Designing a nanobody against a Nostoc tetratricopeptide repeat protein

A cysteine, the only one in the target's sequence, sits on a helix among aromatic, aliphatic and charged neighbors. That surface is the site examined here, on a tetratricopeptide repeat protein from Nostoc sp.

Target sequence: MFKLRNVYRDLRQFTQATTFYQQCLEIEQQIGDRYSSASTYHESGRVAQDLQEFEEARRNYQQALAIKIEFDDRYSSASTYHGLGTLAEAEENYAEARVHLQTALKIYVEYKDEYWGAIAREALERLPE

Starting nanobody (VHH): QVQLVESGGGLVQAGDSLRLSCAASGRTSSIYIVAWFRQAPGKEREFVAAINWSDDTTYYADSVRGRFTISKDNAKNTVNLRMNSLKSEDTAIYYCAALVRFRSPYRPYYLGSVYWGQGTQVTVSS

All structures and outcomes below come from computation, and no affinity has been measured. Numbering runs sequentially along each chain and follows no antibody scheme. Each mutant is made from, and compared with, the template, meaning the best design so far. Substitutions are always in the binder. The first template is the starting nanobody, which cannot be placed on the target with confidence.

1. What do Y110L and S113T do in CDR3? With the template unplaced, neither Tyr110 nor Ser113 has known contacts. Result: the mutant scores below the template and is dropped. It too lacks a reliable binding mode, so contacts cannot explain the difference.

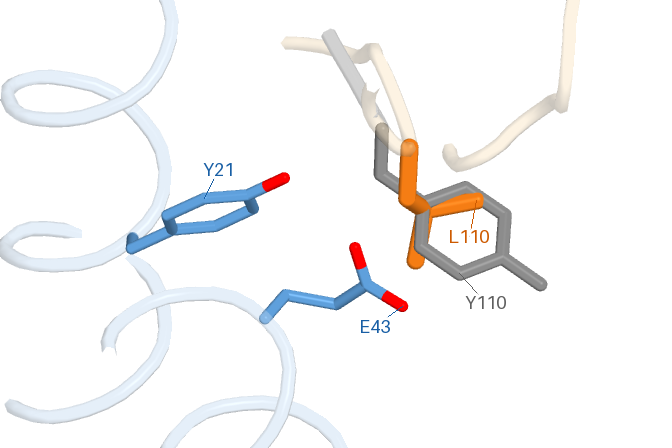
Y110L is shown with target Tyr21 and Glu43; in close-ups the old side chain is gray, the new one orange and the target's residues blue. These views use one predicted model apiece and draw its polar contacts as dashes; the text counts only contacts that most of the models share.

2. How does CDR3 respond to L99I and Y110I? Leu99 and Tyr110 likewise have no assignable partners. Result: predicted affinity rises, and this mutant becomes the template. A defined complex appears, with Ile99 against target Phe20 and Ile27. Ile110 rests on target Glu43, and its backbone hydrogen-bonds to target Tyr21. The branched side chains may help shape the loop, though neither can be credited separately.

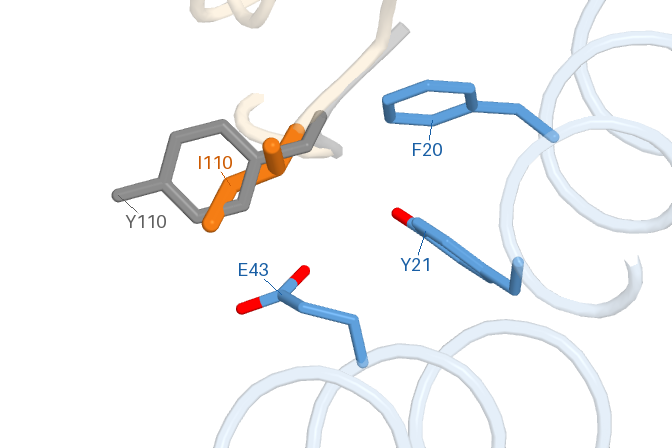
Y110I is shown with target Phe20, Tyr21 and Glu43.

3. What follows from S104P, R107K and Y109M, all in CDR3? Ser104 grazes target Gln13. Arg107 forms salt bridges with target Asp10 and Asp50 and leans on Phe14. Tyr109 lies against target Phe14, Arg46 and Val47 and hydrogen-bonds to Asp50. Result: the set is predicted to be harmless, but brings no gain and is not kept. Pro104 has no stable partner, Lys107 hydrogen-bonds to target Gln13, and Met109 meets target Gln13, Phe14 and Ala17. These contacts, and a new salt bridge from binder Arg103 to target Glu43, may offset those lost.

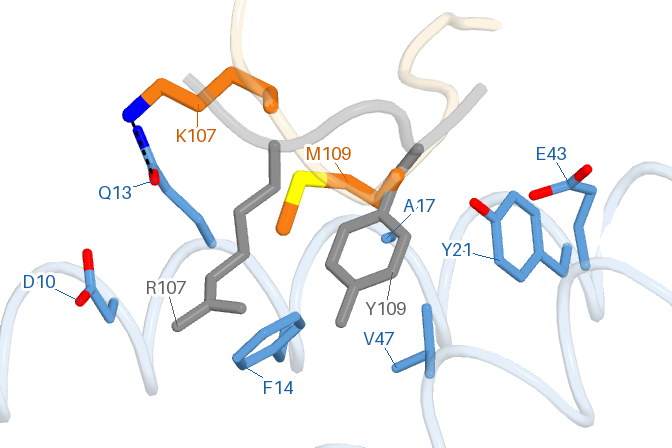
Y109M and R107K are shown with target Asp10, Gln13, Phe14, Ala17, Tyr21, Glu43 and Val47.

4. What does G112F do in CDR3? Gly112 only brushes target Phe20. Result: predicted affinity falls sharply, and the template stands. The mutant has no dependable placement, perhaps because the loop as arranged here leaves no room for a ring.

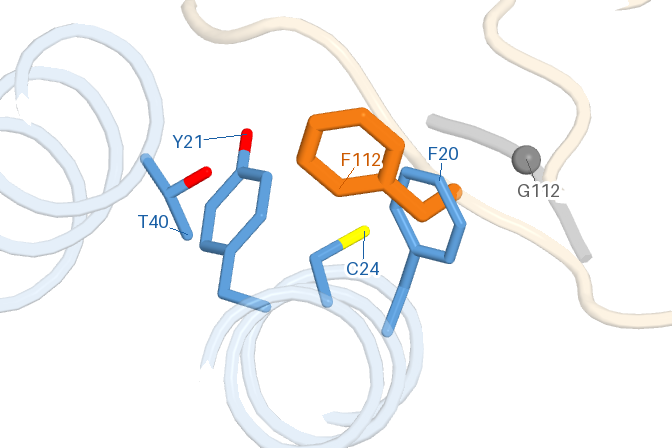
G112F, laid onto the template's pose, is shown with target Phe20, Tyr21, Cys24 and Thr40.

5. How does L111V fare? In CDR3, Leu111 covers target Ala17. Result: the substitution is predicted to be harmful and is discarded. The complex becomes uncertain. Valine is shorter and branches nearer the backbone, so it may fail to reach the small alanine.

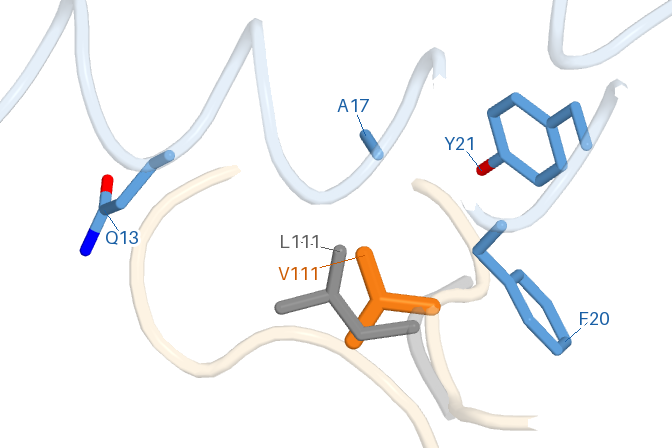
L111V is shown with target Gln13, Ala17, Phe20 and Tyr21.

6. What happens with Y109T and S113I? Tyr109 contacts target Phe14, Arg46, Val47 and Asp50, while Ser113 just skims target Phe20. Result: the mutant scores about level with the template, which stays. The binder sits differently, with Thr109 touching and hydrogen-bonding to target Glu43, and Ile113 against target Phe20. The added nonpolar contact may compensate for the missing tyrosine.

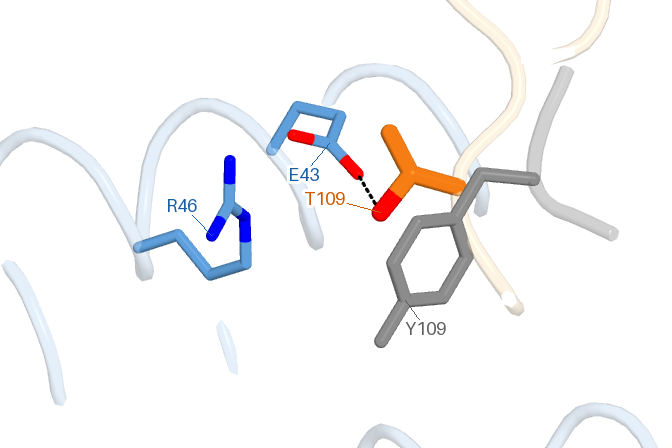
Y109T is shown with target Glu43 and Arg46, the old binder laid onto the new pose.

7. What is the effect of R103Y? Arg103, in CDR3, lies near the like charge of target Arg46. Result: predicted affinity is essentially unchanged, and the substitution is left behind. Tyr103 finds no lasting partner. Binder Tyr109 gains contact with target Ala17 and Asp50, while binder Arg107 loses its salt bridge to Asp10. Any relief from repulsion seems small or cancelled out.

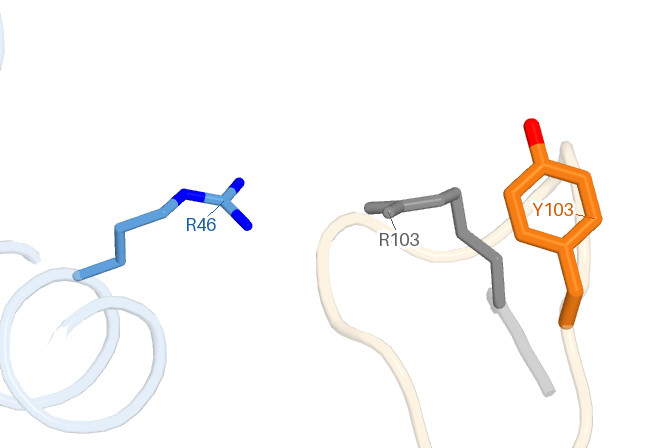
R103Y is shown with target Arg46.

8. How do A35I, Y59D and Y109H act together? Ala35 in CDR1 makes no regular target contact. Tyr59 in CDR2 lies on target Ile31 and Asp33, hydrogen-bonding to the latter, and Tyr109 occupies the patch around target Arg46. Result: the mutant scores far below the template and is dropped. No trustworthy complex emerges. An aspartate at 59 could repel target Asp33, but the other substitutions may also contribute.

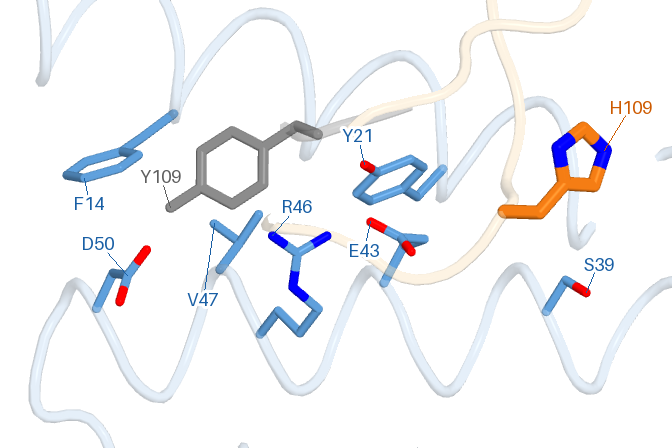
Y109H, laid onto the template's pose, is shown with target Phe14, Tyr21, Ser39, Glu43, Arg46, Val47 and Asp50.

9. What if Y109T is paired with S113D? Tyr109 again starts beside target Phe14, Arg46, Val47 and Asp50, and Ser113 at the edge of target Phe20. Result: the pair is predicted to be very harmful and is not kept. The binder's position becomes unclear. Mutant 6 differs only in having isoleucine at 113, which points to the aspartate. Its short, charged side chain probably suits the Phe20 ring poorly.

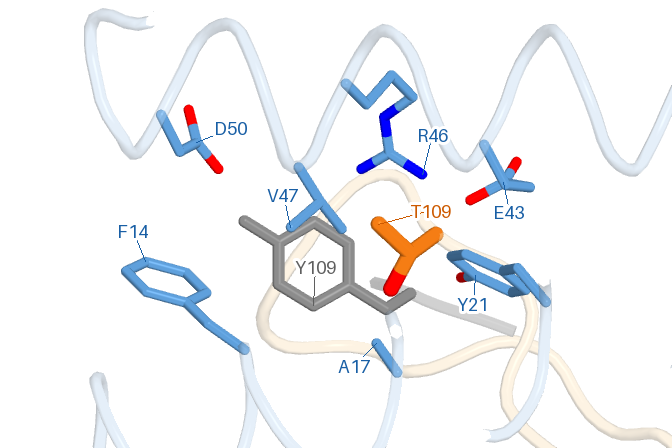
Y109T, laid onto the template's pose, is shown with target Phe14, Ala17, Tyr21, Glu43, Arg46, Val47 and Asp50.

10. What comes of Y32W and I110P? Tyr32 in CDR1 hydrogen-bonds to target Glu28 and Ser36. Ile110 touches target Glu43 and makes the backbone hydrogen bond to Tyr21. Result: predicted affinity falls steeply, so the template remains. The mutant cannot be positioned reliably. Proline has no backbone NH and restricts the loop, while tryptophan lacks tyrosine's hydroxyl, so either could be responsible.

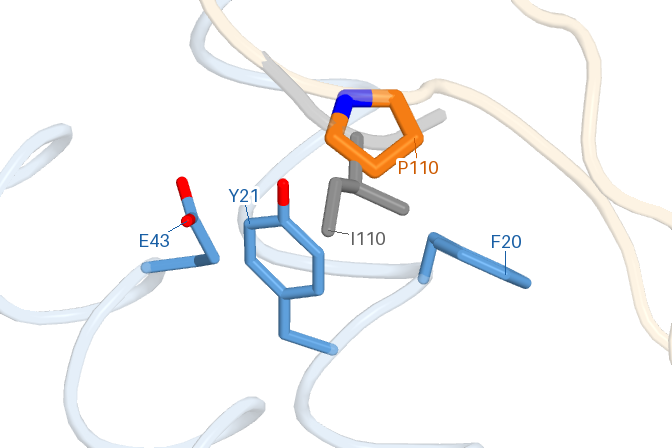
I110P is shown with target Phe20, Tyr21 and Glu43.

11. What do I33K and G112F do as a pair? Ile33 in CDR1 rests on target Ile31, and Gly112 is in faint contact with target Phe20. Result: the mutant scores above the template and replaces it. Lys33 keeps the Ile31 contact, adding a salt bridge to target Asp33 and a hydrogen bond to Ser36. Phe112 nestles among target Tyr21, Cys24, Ser39 and Thr40, and binder Ile99 shifts from Phe20 to Cys24. Since G112F alone is predicted to be very harmful, the lysine may favor a pose that accommodates the ring.

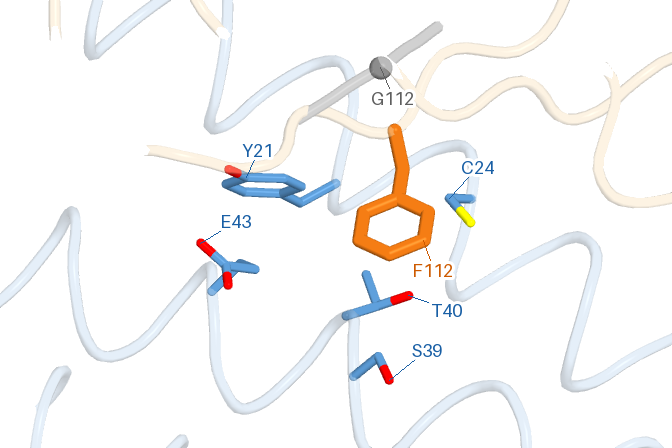
G112F is shown with target Tyr21, Cys24, Ser39, Thr40 and Glu43, the old binder laid onto the new pose.

12. How are Y32P and S113R received? Tyr32 now touches and hydrogen-bonds to target Ser36, and Ser113 still hardly reaches target Phe20. Result: the pair is predicted to be harmless, without advantage, and the template holds. Pro32 has no consistent target contact, while Arg113 lies against Phe20. Arginine's long side chain can cover a ring, which may balance the loss in CDR1.

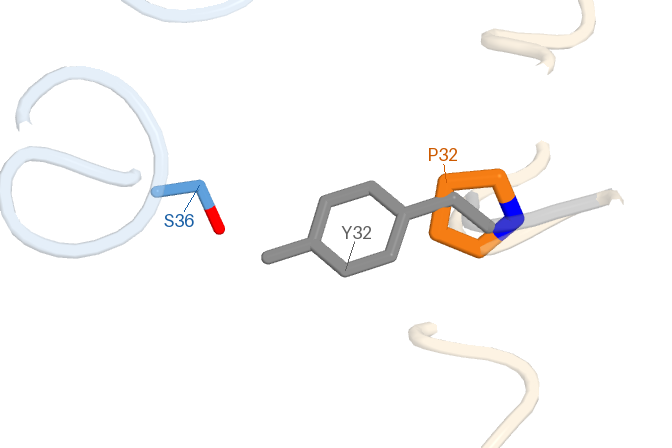
Y32P is shown with target Ser36.

13. What changes with R107P and Y109F? Arg107 forms a salt bridge with target Asp10 and touches Phe14. Tyr109 contacts target Phe14, Arg46 and Val47 and hydrogen-bonds to Asp50. Result: predicted affinity falls, and both are discarded. Pro107 touches Asp10 and Phe14 but carries no charge, and Phe109 disengages. Backbone hydrogen bonds from binder Pro108 to target Arg46 and from Ile110 to target Glu43 also vanish. New packing by Pro108 apparently cannot replace these polar links.

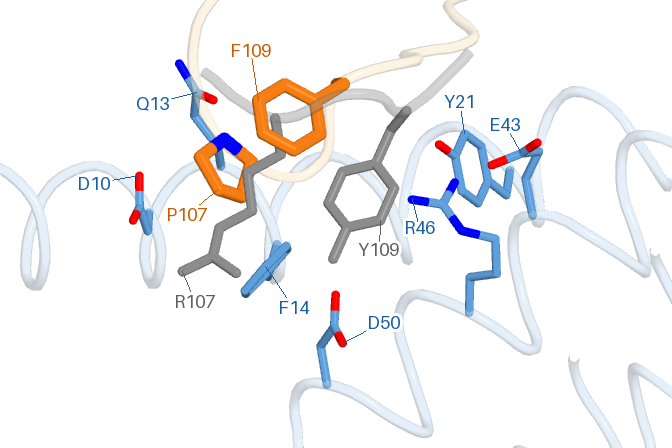
Y109F and R107P are shown with target Asp10, Gln13, Phe14, Tyr21, Glu43, Arg46 and Asp50.

14. What does S113V do alone? Ser113 has only glancing contact with target Phe20. Result: the substitution is predicted to be helpful and enters the template. Val113 settles against Phe20, with no other contact changes noted. The likely gain is better burial of the ring by a nonpolar side chain.

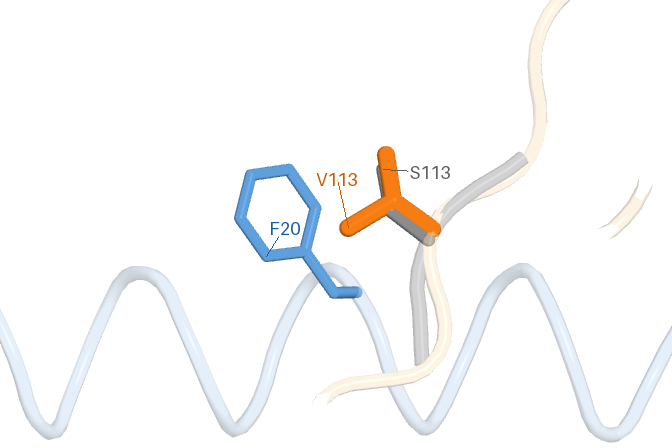
S113V is shown with target Phe20.

15. How does the design respond to A50P and F112M? Ala50 in CDR2 touches target Ile31, and Phe112 sits among target Tyr21, Cys24, Ser39 and Thr40. Result: the mutant scores far below the template and is set aside. Its placement is unresolved. Flexible methionine may fill the ring's space poorly, or proline may distort the strand at the base of CDR2.

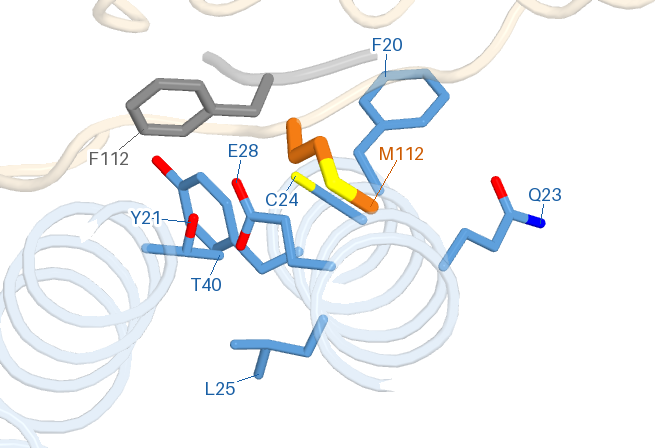
F112M, laid onto the template's pose, is shown with target Phe20, Tyr21, Gln23, Cys24, Leu25, Glu28 and Thr40.

16. What do D56G, I99L and R103H bring? Asp56 in CDR2 and Arg103 have no persistent target contacts, while Ile99 lies against target Cys24 and Ile27. Result: predicted affinity rises, and all are carried forward. Gly56 and His103 stay disengaged, and Leu99, the starting residue restored, touches target Ile27 and Glu28. Binder Lys33 adds a salt bridge to Glu28, Arg107 trades target Asp10 for Asp50, and Tyr32 leaves target Ser36. Better charge pairing may explain the gain, but no single substitution can claim it.

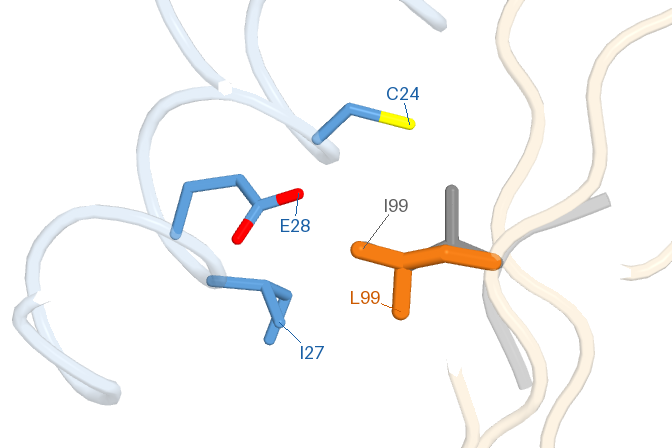
I99L is shown with target Cys24, Ile27 and Glu28.

17. What is the effect of K33R with Y109I? Lys33 forms salt bridges with target Glu28 and Asp33, and Tyr109 leans on target Arg46. Result: the pair is predicted to be very harmful, leaving the template in place. No credible binding mode is found. Arginine keeps the charge but may fit poorly between the acids, or isoleucine may unsettle CDR3.

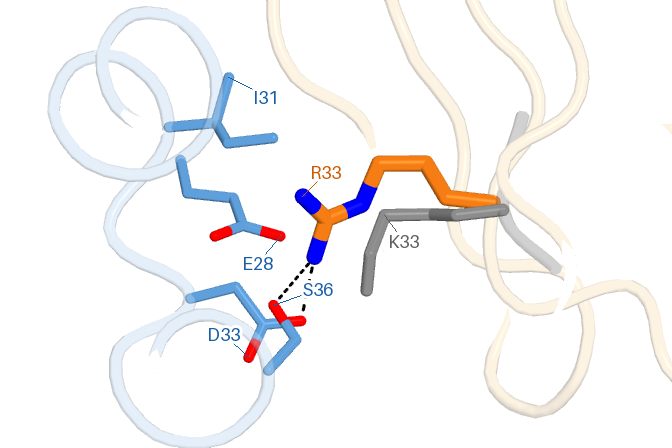
K33R is shown with target Glu28, Ile31, Asp33 and Ser36.

The best design overall is mutant 16, which carries I33K, D56G, R103H, Y110I, G112F and S113V relative to the start. It scores far above the starting nanobody, and its predicted interface is moderately confident.

Final sequence: QVQLVESGGGLVQAGDSLRLSCAASGRTSSIYKVAWFRQAPGKEREFVAAINWSDGTTYYADSVRGRFTISKDNAKNTVNLRMNSLKSEDTAIYYCAALVRFHSPYRPYILFVVYWGQGTQVTVSS

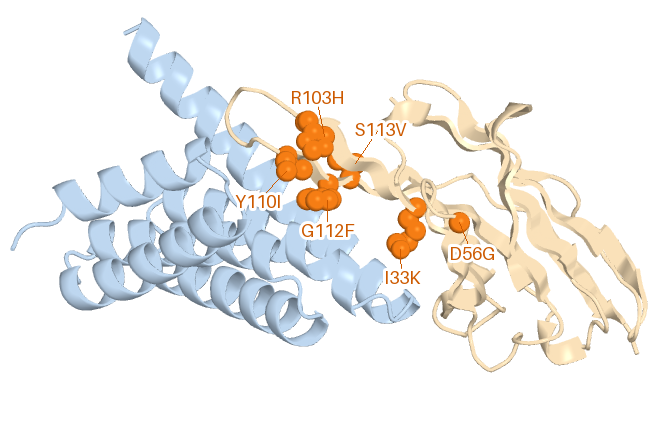
The whole final complex is shown with the target pale blue, the binder pale orange and side chains that differ from the start as orange spheres.

What does this target want from a binder? The predictions favor a nonpolar CDR3 stretch along its helices: Ile110 on target Glu43 with a backbone hydrogen bond to Tyr21, Leu111 over Ala17, Phe112 beside Tyr21 and Cys24, and Val113 on Phe20. Binder Leu99, Val114 and the framework's Phe37 and Trp116 surround target Ile27, while Phe47, Ala50 and Tyr59 cover target Ile31.

On either side, the models favor positive charges facing target acids: Lys33 with Glu28 and Asp33, and Arg107 with Asp50. Binder Tyr32 and Tyr59 add hydrogen bonds to that first pair of acids. Position 109 tolerates some changes, depending on the substitutions that accompany them.

The predictions argue against valine at 111, aspartate at 113, and phenylalanine at 112 without Lys33. Aspartate at 59, proline at 50, 107 or 110, methionine at 112 and arginine at 33 also warrant caution, although each appears only alongside other substitutions.